User: What surface does this antibody Fv cover on its target, an Acinetobacter DUF4054 domain-containing protein?

Target: MNQESIMKVYEVGAFEKYEEGFHAFYRTLDKAKALRLCEKVQEHMLKIPKIDLSASDEEYKAHMEVCALTDKEFKNSTGVDLSLSDYANGFYEIQVHGFDLD

Starting Fv: VH: QVQLVQSGGEVKKPGASVKVSCKASGYIFTFSLISWVRQAPGQGLEWMGWISAESGITKYAQKVQGRVSMTIDTHTSTANMELRSLRSDDTAVYYCAKSRIYYGTPPVSEPLDVWGQGTTVTVSS VL: DVVMTQSPLSLPVTLGQPASISCRSSQSLQVSSGNIYLSWFQQRPGQSPRRLIYKGSNRDSGVPDRFSGSGSGTDFTLKISRVEAEDVGVYYCMQSLLLKFTFGGGTKVEIK

Co-folded model of the target and the binder:
């Protein structure tokens, strides 16, 4: 039997460990690209400084500008639009999931 | 199942205070913002403020400035809202509603996903 | 502060026909990555509000697929592809991009 006819799809996504589980934001047939994207997400998430709900309007505005710049740099590097601040709070783990496409 | 259950309706005179409670169940209470939203008869929804169940940090709408206090009791998974110096135009249904928050990281992308049943407060002169 | 403007204020519709509700914000609710911080709520007569849509277009669990959200920047639309009797009520948009939330004024959907 020829195994070459079975294609795999790879999802890159965020796993939320308390309630929602895995939420995919990218799909590809290319495993290596999925793994590289996962690493790039993790690297760029580290560039987003922590902010909390006590922030002043000025602090919040400055934080939004950093998030926008980081997302732009991520898109320039990867070609993927992603709001990294959605995942940067430490409740998410970025994962790659593979499954067969029939 | 996720629920927010509010205290019963109240009738008050002008100048009095009212406290409305909101008891949460079925989810991790400390990972939420609890918003208070009111609706005067025949009117739209008015956001009054929120409180972080984790930290107790509050933000209040300017319109209720100086008259509102929001508190959290983590032991009972209960949020409380007190409105002081009541006026007749404070007559409304008061709702609590929760948002998931990603540990103090605004903005909130999934706000007000579960609502309480509402508490009618009537202020009559 | 952000101003949220809905139109129309009242929307009489025929059963089985589409309905369209507009929401406009005084500033963009879309960040540079494309994420949208606009939600839609339904309030049936005598009931608490219920969220239908978040992030501009994501349907909540249990919301029928006849409801769809669209739009970008400052202009957003809620559509009901075929209105049913249970869809009677008031619909609100709300922004959560800022630390303080803001509702639109509401759109009353009625069966004519």
């Amino acid at each position: 039997m020829n195994q070459e006819s079975i294609m795999k799809v790879y999802e890159v996504g965020a796993f939320e460990k308390y309630e929602e589980g895995f939420h995919a934001f990218y799909r590809t047939l290319d495993k290596a690209k999925a793994l590289r994207l996962c690493e790039k997400v993790q690297e760029h998430m580290l560039k987003i400084p922590k902010i909390d709900l006590s922030a002043s309007d000025e602090e919040y505005k400055a934080h939004m500008e950093v998030c926008a710049l980081t997302d732009k740099e991520f898109k320039n590097s990867t070609g993927v639009d992603l709001s990294l601040s959605d995942y940067a709070n430490g409740f998410y783990e970025i994962q790659v999931h593979g499954f067969d496409l029939d | 199942q996720v629920q927010l259950v509010q205290s019963g309706g109240e009738v008050k005179k002008p100048g009095a205070s009212v406290k409305v409670s909101c008891k949460a169940s079925g989810y991790i209470f400390t990972f939420s913002l609890i918003s208070w939203v009111r609706q005067a008869p025949g009117q739209g929804l008015e956001w009054m403020g929120w409180i972080s169940a984790e930290s107790g940090i509050t933000k209040y709408a300017q319109k209720v400035q100086g008259r509102v206090s929001m508190t959290i009791d983590t032991h009972t998974s209960t949020a409380n809202m007190e409105l002081r110096s009541l006026r007749s135009d404070d007559t409304a249904v008061y709702y609590c509603a929760k948002s998931r928050i990603y540990y103090g990281t605004p903005p909130v992308s999934e706000p007000l996903d579960v609502w309480g049943q509402g508490t009618t407060v009537t202020v009559s002169s | 502060d952000v101003v949220m403007t809905q139109s129309p204020l009242s929307l009489p519709v025929t059963l089985g026909q589409p309905a369209s509700i507009s929401c406009r914000s005084s500033q963009s609710l879309q960040v540079s990555s494309g994420n949208i911080y606009l939600s839609w709520f339904q309030q049936r007569p005598g009931q608490s509000p219920r969220r239908l849509i978040y992030k501009g277009s994501n349907r909540d669990s249990g919301v029928p697929d006849r409801f769809s959200g669209s739009g970008s920047g400052t202009d957003f639309t809620l559509k009901i592809s075929r209105v049913e009797a249970e869809d009677v009520g008031v619909y609100y948009c709300m922004q959560s991009l800022l630390l303080k939330f803001t509702f639109g004024g509401g759109t009353k959907v009625e069966i004519k």

Advisor: It covers loops around Tyr18, Leu53 and Phe91, plus helical stretches around Tyr60 and Asp86, mixing hydrophobic and acidic side chains. Numbering is sequential along each chain; HC and LC mark the heavy and light chains, and unprefixed residues are the target's. All structures and binding effects are predictions from computer models, not measurements.

User: What happens with HC Ile57Val and HC Tyr103Gly?

Advisor: HC Ile57 rests against Leu53 and Ser54, and HC Tyr103 against Phe91. Predicted binding is unchanged. Valine keeps both contacts, while glycine only grazes Asn89, suggesting the ring contributes little in this setting.

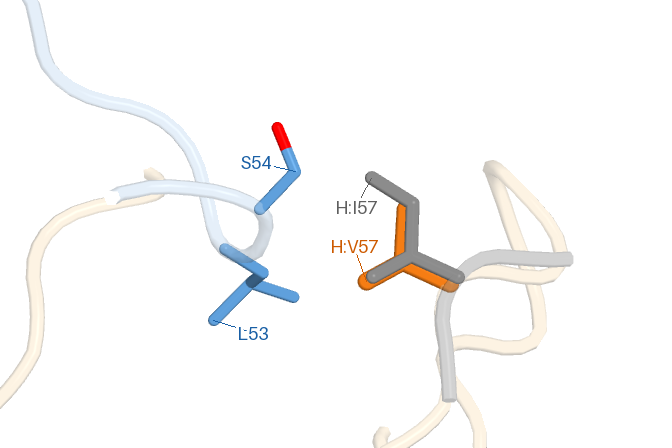
HC Ile57Val beside Leu53 and Ser54, with the old side chain gray, the new one orange and target residues blue. Only one of the repeated predictions is pictured each time, with dashes for its possible hydrogen bonds; a bond that most other predictions lack is treated as absent in the text.

User: And HC Tyr102Val with LC Leu98Asp?

Advisor: HC Tyr102 lies against Asn89, and LC Leu98 brushes Tyr60. The variant ranks worse. It has no reliable modelled pose, so contacts cannot explain why.

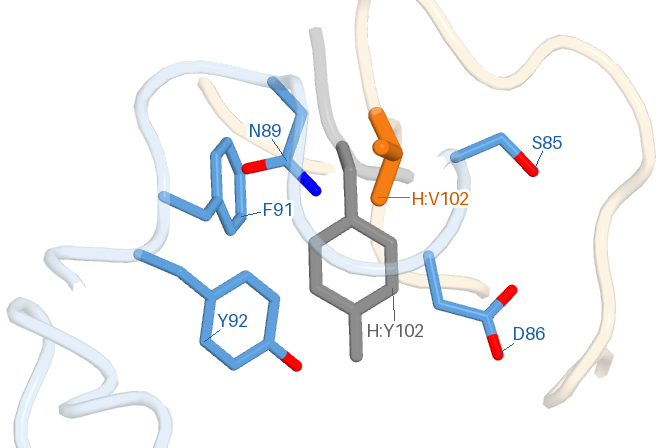
HC Tyr102Val with Asn89, Phe91 and Tyr92.

User: What about LC Leu97Arg and LC Leu99Ala?

Advisor: Both leucines meet Tyr60, the first through a backbone hydrogen bond, the second by packing. This pair is predicted to destabilize the complex. The pose is again uncertain, though losing hydrophobic cover on Tyr60 is a plausible cause.

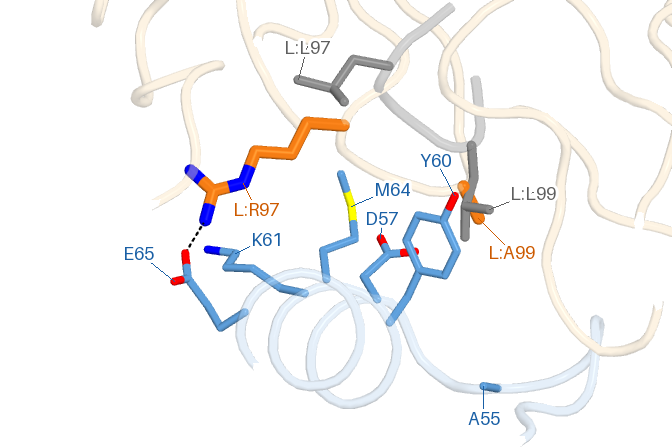
LC Leu97Arg and LC Leu99Ala near Tyr60 and Met64.

User: How do HC Ile57Leu and HC Tyr102Met fare?

Advisor: The original residues touch Leu53 and Ser54, and Asn89, respectively. The ranking stays level. Leucine preserves its contacts and methionine reaches Phe91 and Tyr92, with gains and losses elsewhere perhaps cancelling.

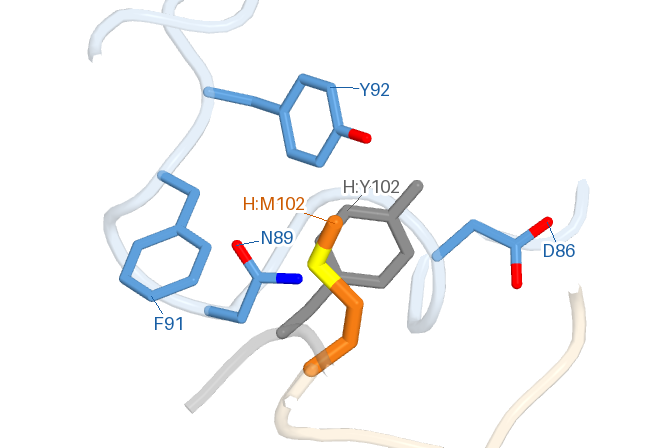
HC Tyr102Met with Asn89, Phe91 and Tyr92.

User: What of HC Glu110Lys with LC Leu97Ile?

Advisor: HC Glu110 sits near the similarly charged Glu20, while LC Leu97 has its backbone bond to Tyr60. Predicted binding is improved, making this the baseline. Lysine finds no lasting partner, and isoleucine only skims Tyr60 and Met64. Relief of charge repulsion is a likely reason, although neither mutation is tested alone.

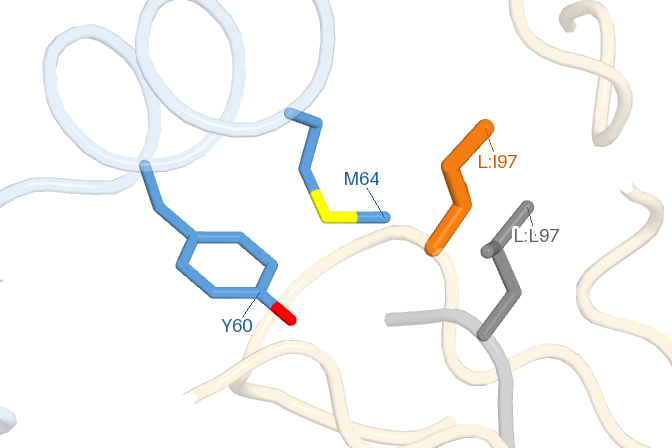
LC Leu97Ile beside Tyr60 and Met64.

User: And HC Phe31Tyr with LC Ser32Trp?

Advisor: HC Phe31 contacts Tyr18 and Phe91; LC Ser32 hydrogen-bonds to Glu65. The variant ranks alongside the baseline. Tyrosine keeps both aromatic partners, and tryptophan spreads over Glu65, Ala68 and Leu69, apparently trading a hydrogen bond for packing without net gain.

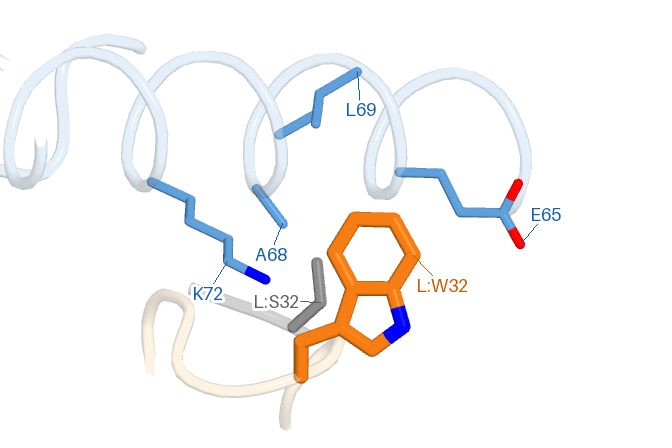
LC Ser32Trp with Glu65, Ala68 and Leu69.

User: What do HC Trp50Met and LC Leu98Glu do?

Advisor: HC Trp50 presses on Leu53, and LC Leu98 lightly touches Asp57 and Tyr60. Together the mutations are predicted to stabilize the complex, and both join the baseline. Methionine retains Leu53, which gains packing from HC Leu33 and a backbone hydrogen bond from HC Lys59. A flexible side chain may let this loop settle closer. Glutamate brushes Tyr60 and Lys61, whose positive charge could also help.

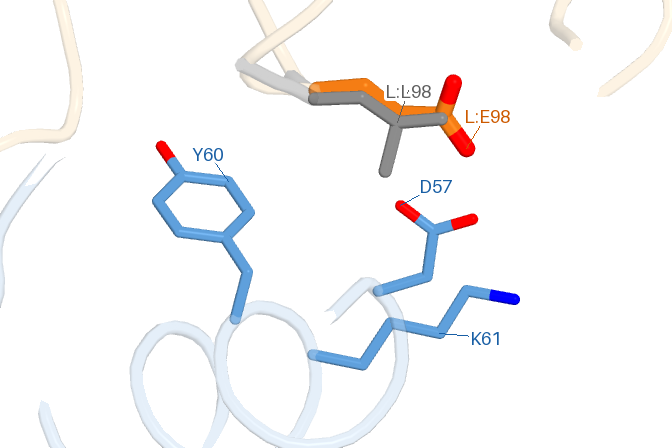
LC Leu98Glu near Asp57, Tyr60 and Lys61.

User: How about HC Tyr102Leu and HC Thr105Ser?

Advisor: HC Tyr102 now packs against Tyr92 and hydrogen-bonds to it; HC Thr105 grazes Ile51, Ala88 and Asn89. Predicted binding holds steady. Leucine moves to Gly90 and Phe91, and serine rests on Asn89, so these contacts seem interchangeable.

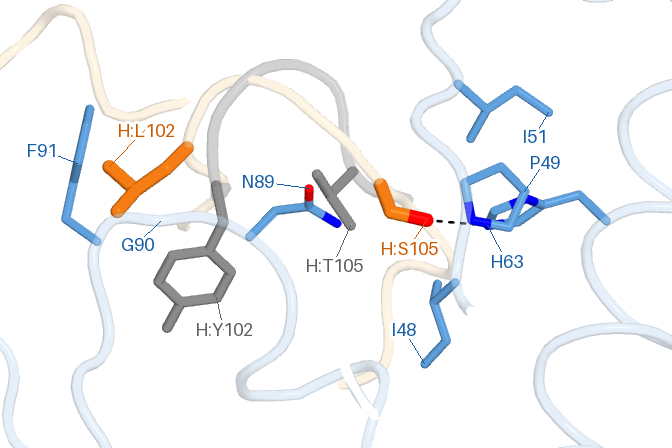
HC Tyr102Leu and HC Thr105Ser with Ile51, Asn89, Gly90 and Phe91.

User: And HC Arg100Val with LC Asn35Ala?

Advisor: HC Arg100 forms salt bridges with Glu19 and Glu20, and LC Asn35 hydrogen-bonds to Asp71 and Ser83. Predicted binding is sharply reduced. Valine has no persistent contact, and alanine merely brushes Ala68. Stripping polar partners from two acidic patches probably explains the drop, though their shares are unknown.

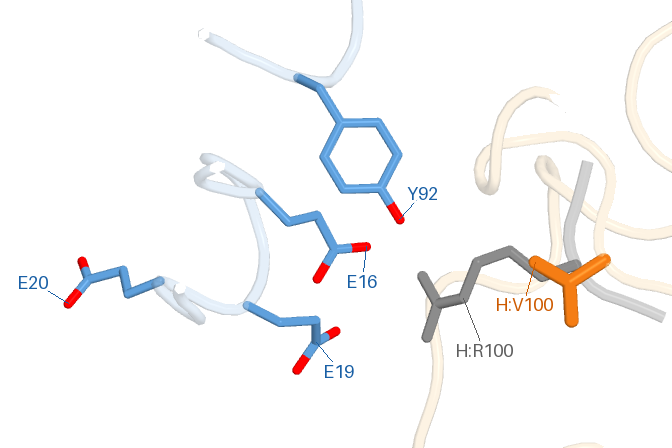
HC Arg100Val with Glu16, Glu19 and Glu20.

User: What about HC Ile57Thr and LC Leu99Thr?

Advisor: HC Ile57 covers Asp52, Leu53 and Ser54, while LC Leu99 spans Leu53 and Tyr60. This variant ranks lower. The first threonine loses Asp52 and the second loses Leu53. Small polar side chains likely shield this hydrophobic patch less well.

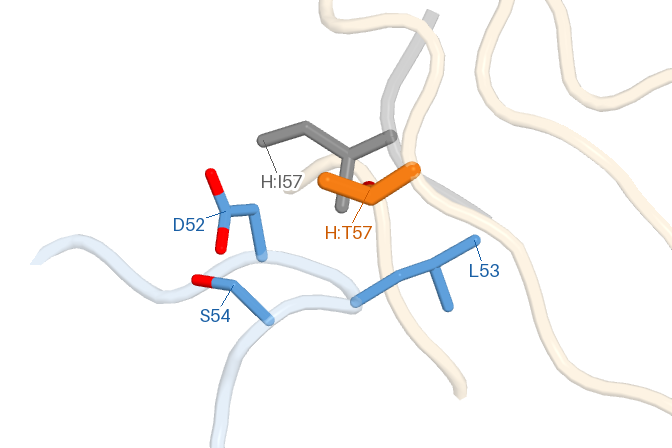
HC Ile57Thr beside Asp52, Leu53 and Ser54.

User: How do HC Phe31Ile and LC Tyr37Phe compare?

Advisor: HC Phe31 lies against Tyr18 and Phe91, and LC Tyr37 against Met64. Predicted binding is reduced. The new phenylalanine keeps Met64, but isoleucine reaches only Phe91. Since tyrosine also spans both partners, HC position 31 may need a ring.

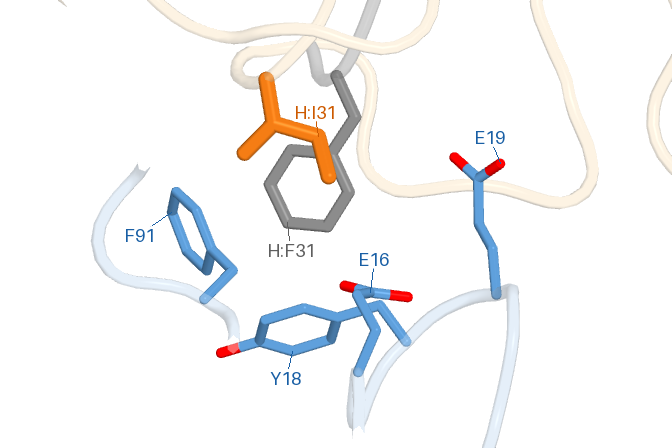
HC Phe31Ile with Tyr18 and Phe91.

User: And HC Leu33Phe with HC Arg100Phe?

Advisor: HC Leu33 touches Leu53, and HC Arg100 pairs with Glu19 and Glu20. The variant ranks worse. Contact with Leu53 survives, but the ring at HC position 100 turns to Phe91, which probably cannot repay the lost salt bridges.

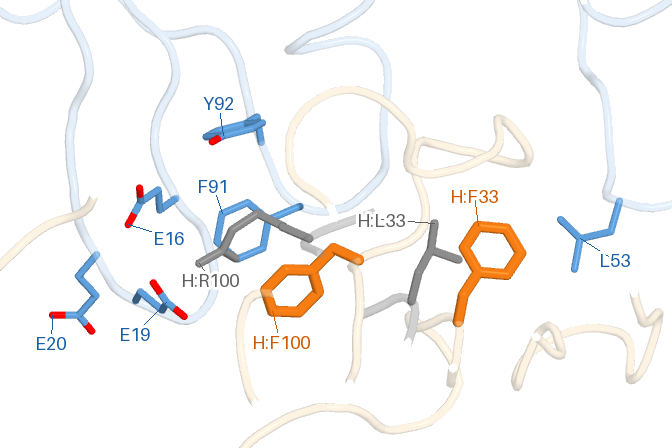
HC Leu33Phe and HC Arg100Phe with Glu19, Glu20, Leu53 and Phe91.

User: What happens with HC Ile28Leu and LC Ile97Val?

Advisor: HC Ile28 leans on Tyr18, and LC Ile97 skims Tyr60 and Met64. The ranking hardly moves. Both replacements keep those contacts, as might be expected of similar aliphatic side chains.

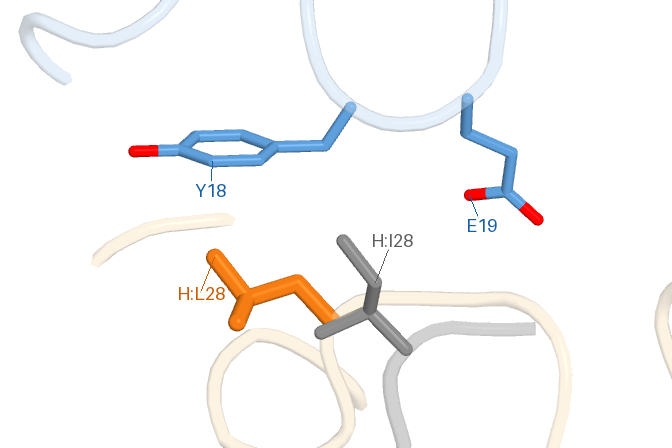
HC Ile28Leu beside Tyr18 and Glu19.

User: What of HC Pro106Glu with LC Lys55Arg?

Advisor: HC Pro106 nestles against Ile51 and Tyr60, its backbone hydrogen-bonding to His63; LC Lys55 forms a salt bridge with Asp86. The pair is predicted to destabilize the complex strongly. Arginine keeps the bridge, but glutamate makes only glancing contacts, and hydrogen bonds from HC Ser109 and LC Asn35 disappear. Putting a flexible, charged residue into a hydrophobic niche is the likelier cause.

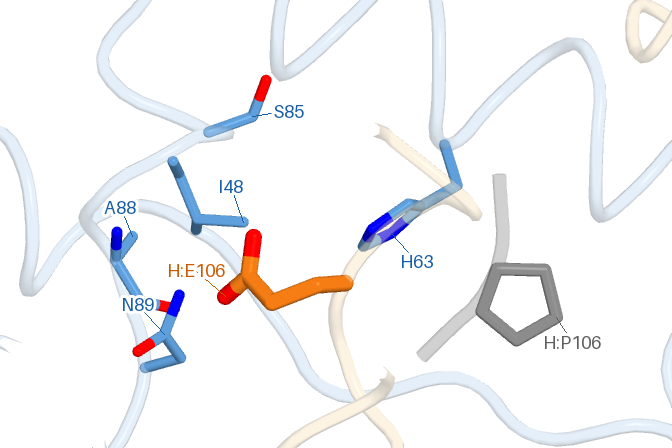
HC Pro106Glu near His63, Ser85 and Asn89, with the old binder laid onto the new pose.

User: And HC Ile28Leu with HC Thr105Val?

Advisor: HC Ile28 contacts Tyr18, while HC Thr105 brushes Ile51, Ala88 and Asn89. Predicted binding is unchanged. Leucine keeps Tyr18; valine adds packing on Asp52 and Leu53 and a backbone hydrogen bond with Ile51. HC Pro106 loses Ile51, however, which may offset the gain.

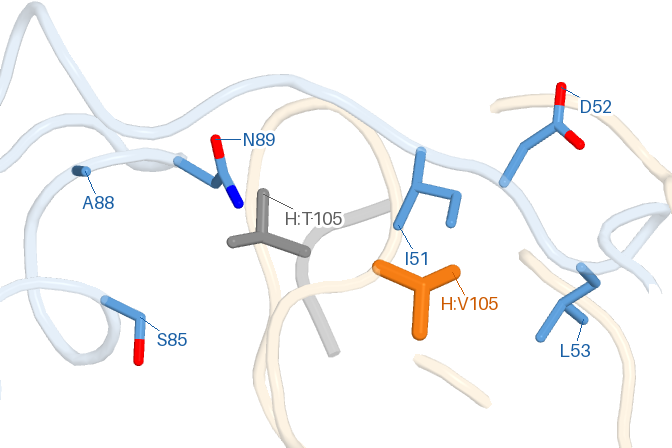
HC Thr105Val with Ile51, Asp52 and Leu53.

User: How about HC Ile101Pro and HC Tyr102Asn?

Advisor: HC Ile101 has no stable contact in the baseline, and HC Tyr102 engages Tyr92. The variant ranks higher and becomes the baseline. Proline sits against Glu20 and Tyr92, while asparagine has no regular partner. HC Tyr103 gains Tyr92 packing and a hydrogen bond to Glu16, suggesting that the pair reshapes CDR-H3 to seat its neighbour better.

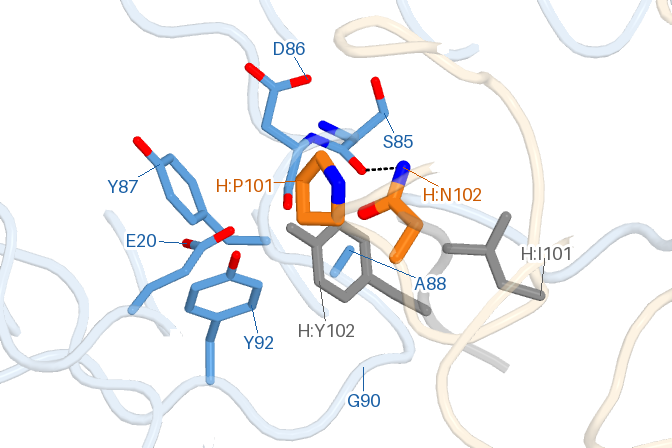
HC Ile101Pro and HC Tyr102Asn with Glu20, Gly90 and Tyr92.

User: Which design ranks best overall?

Advisor: That last variant, which ranks far above the start and has a confidently predicted interface. It carries HC Trp50Met, HC Ile101Pro, HC Tyr102Asn, HC Glu110Lys, LC Leu97Ile and LC Leu98Glu.

Final Fv: VH: QVQLVQSGGEVKKPGASVKVSCKASGYIFTFSLISWVRQAPGQGLEWMGMISAESGITKYAQKVQGRVSMTIDTHTSTANMELRSLRSDDTAVYYCAKSRPNYGTPPVSKPLDVWGQGTTVTVSS VL: DVVMTQSPLSLPVTLGQPASISCRSSQSLQVSSGNIYLSWFQQRPGQSPRRLIYKGSNRDSGVPDRFSGSGSGTDFTLKISRVEAEDVGVYYCMQSIELKFTFGGGTKVEIK

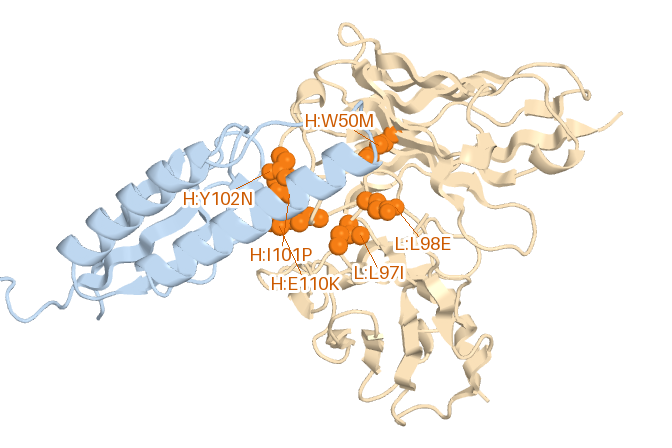
The final complex, with the target pale blue, the binder pale orange and side chains that differ from the start as orange spheres.

User: So what does this target want from a binder?

Advisor: The predictions favor hydrophobic cover for Leu53 and Tyr60, supplied by HC Leu33, HC Met50, HC Ile57, HC Pro106 and LC Leu99. They favor an aromatic ring at HC position 31 for Tyr18 and Phe91, with HC Pro101 and HC Tyr103 meeting Tyr92.

The acidic patches suit positive or hydrogen-bonding partners: LC Lys55 and HC Ser109 for Asp86, and LC Asn35 for Asp71 and Ser83. Near Glu19 and Glu20, both variants replacing HC Arg100 rank lower, although the final model shows HC Lys98 making the salt bridge to Glu19.

Because the mutations come in pairs, individual preferences remain inferences. They point toward avoiding negative charge near Glu20, charge at HC position 106, small side chains at LC position 99, and nonpolar replacements for the partners of the acidic patches.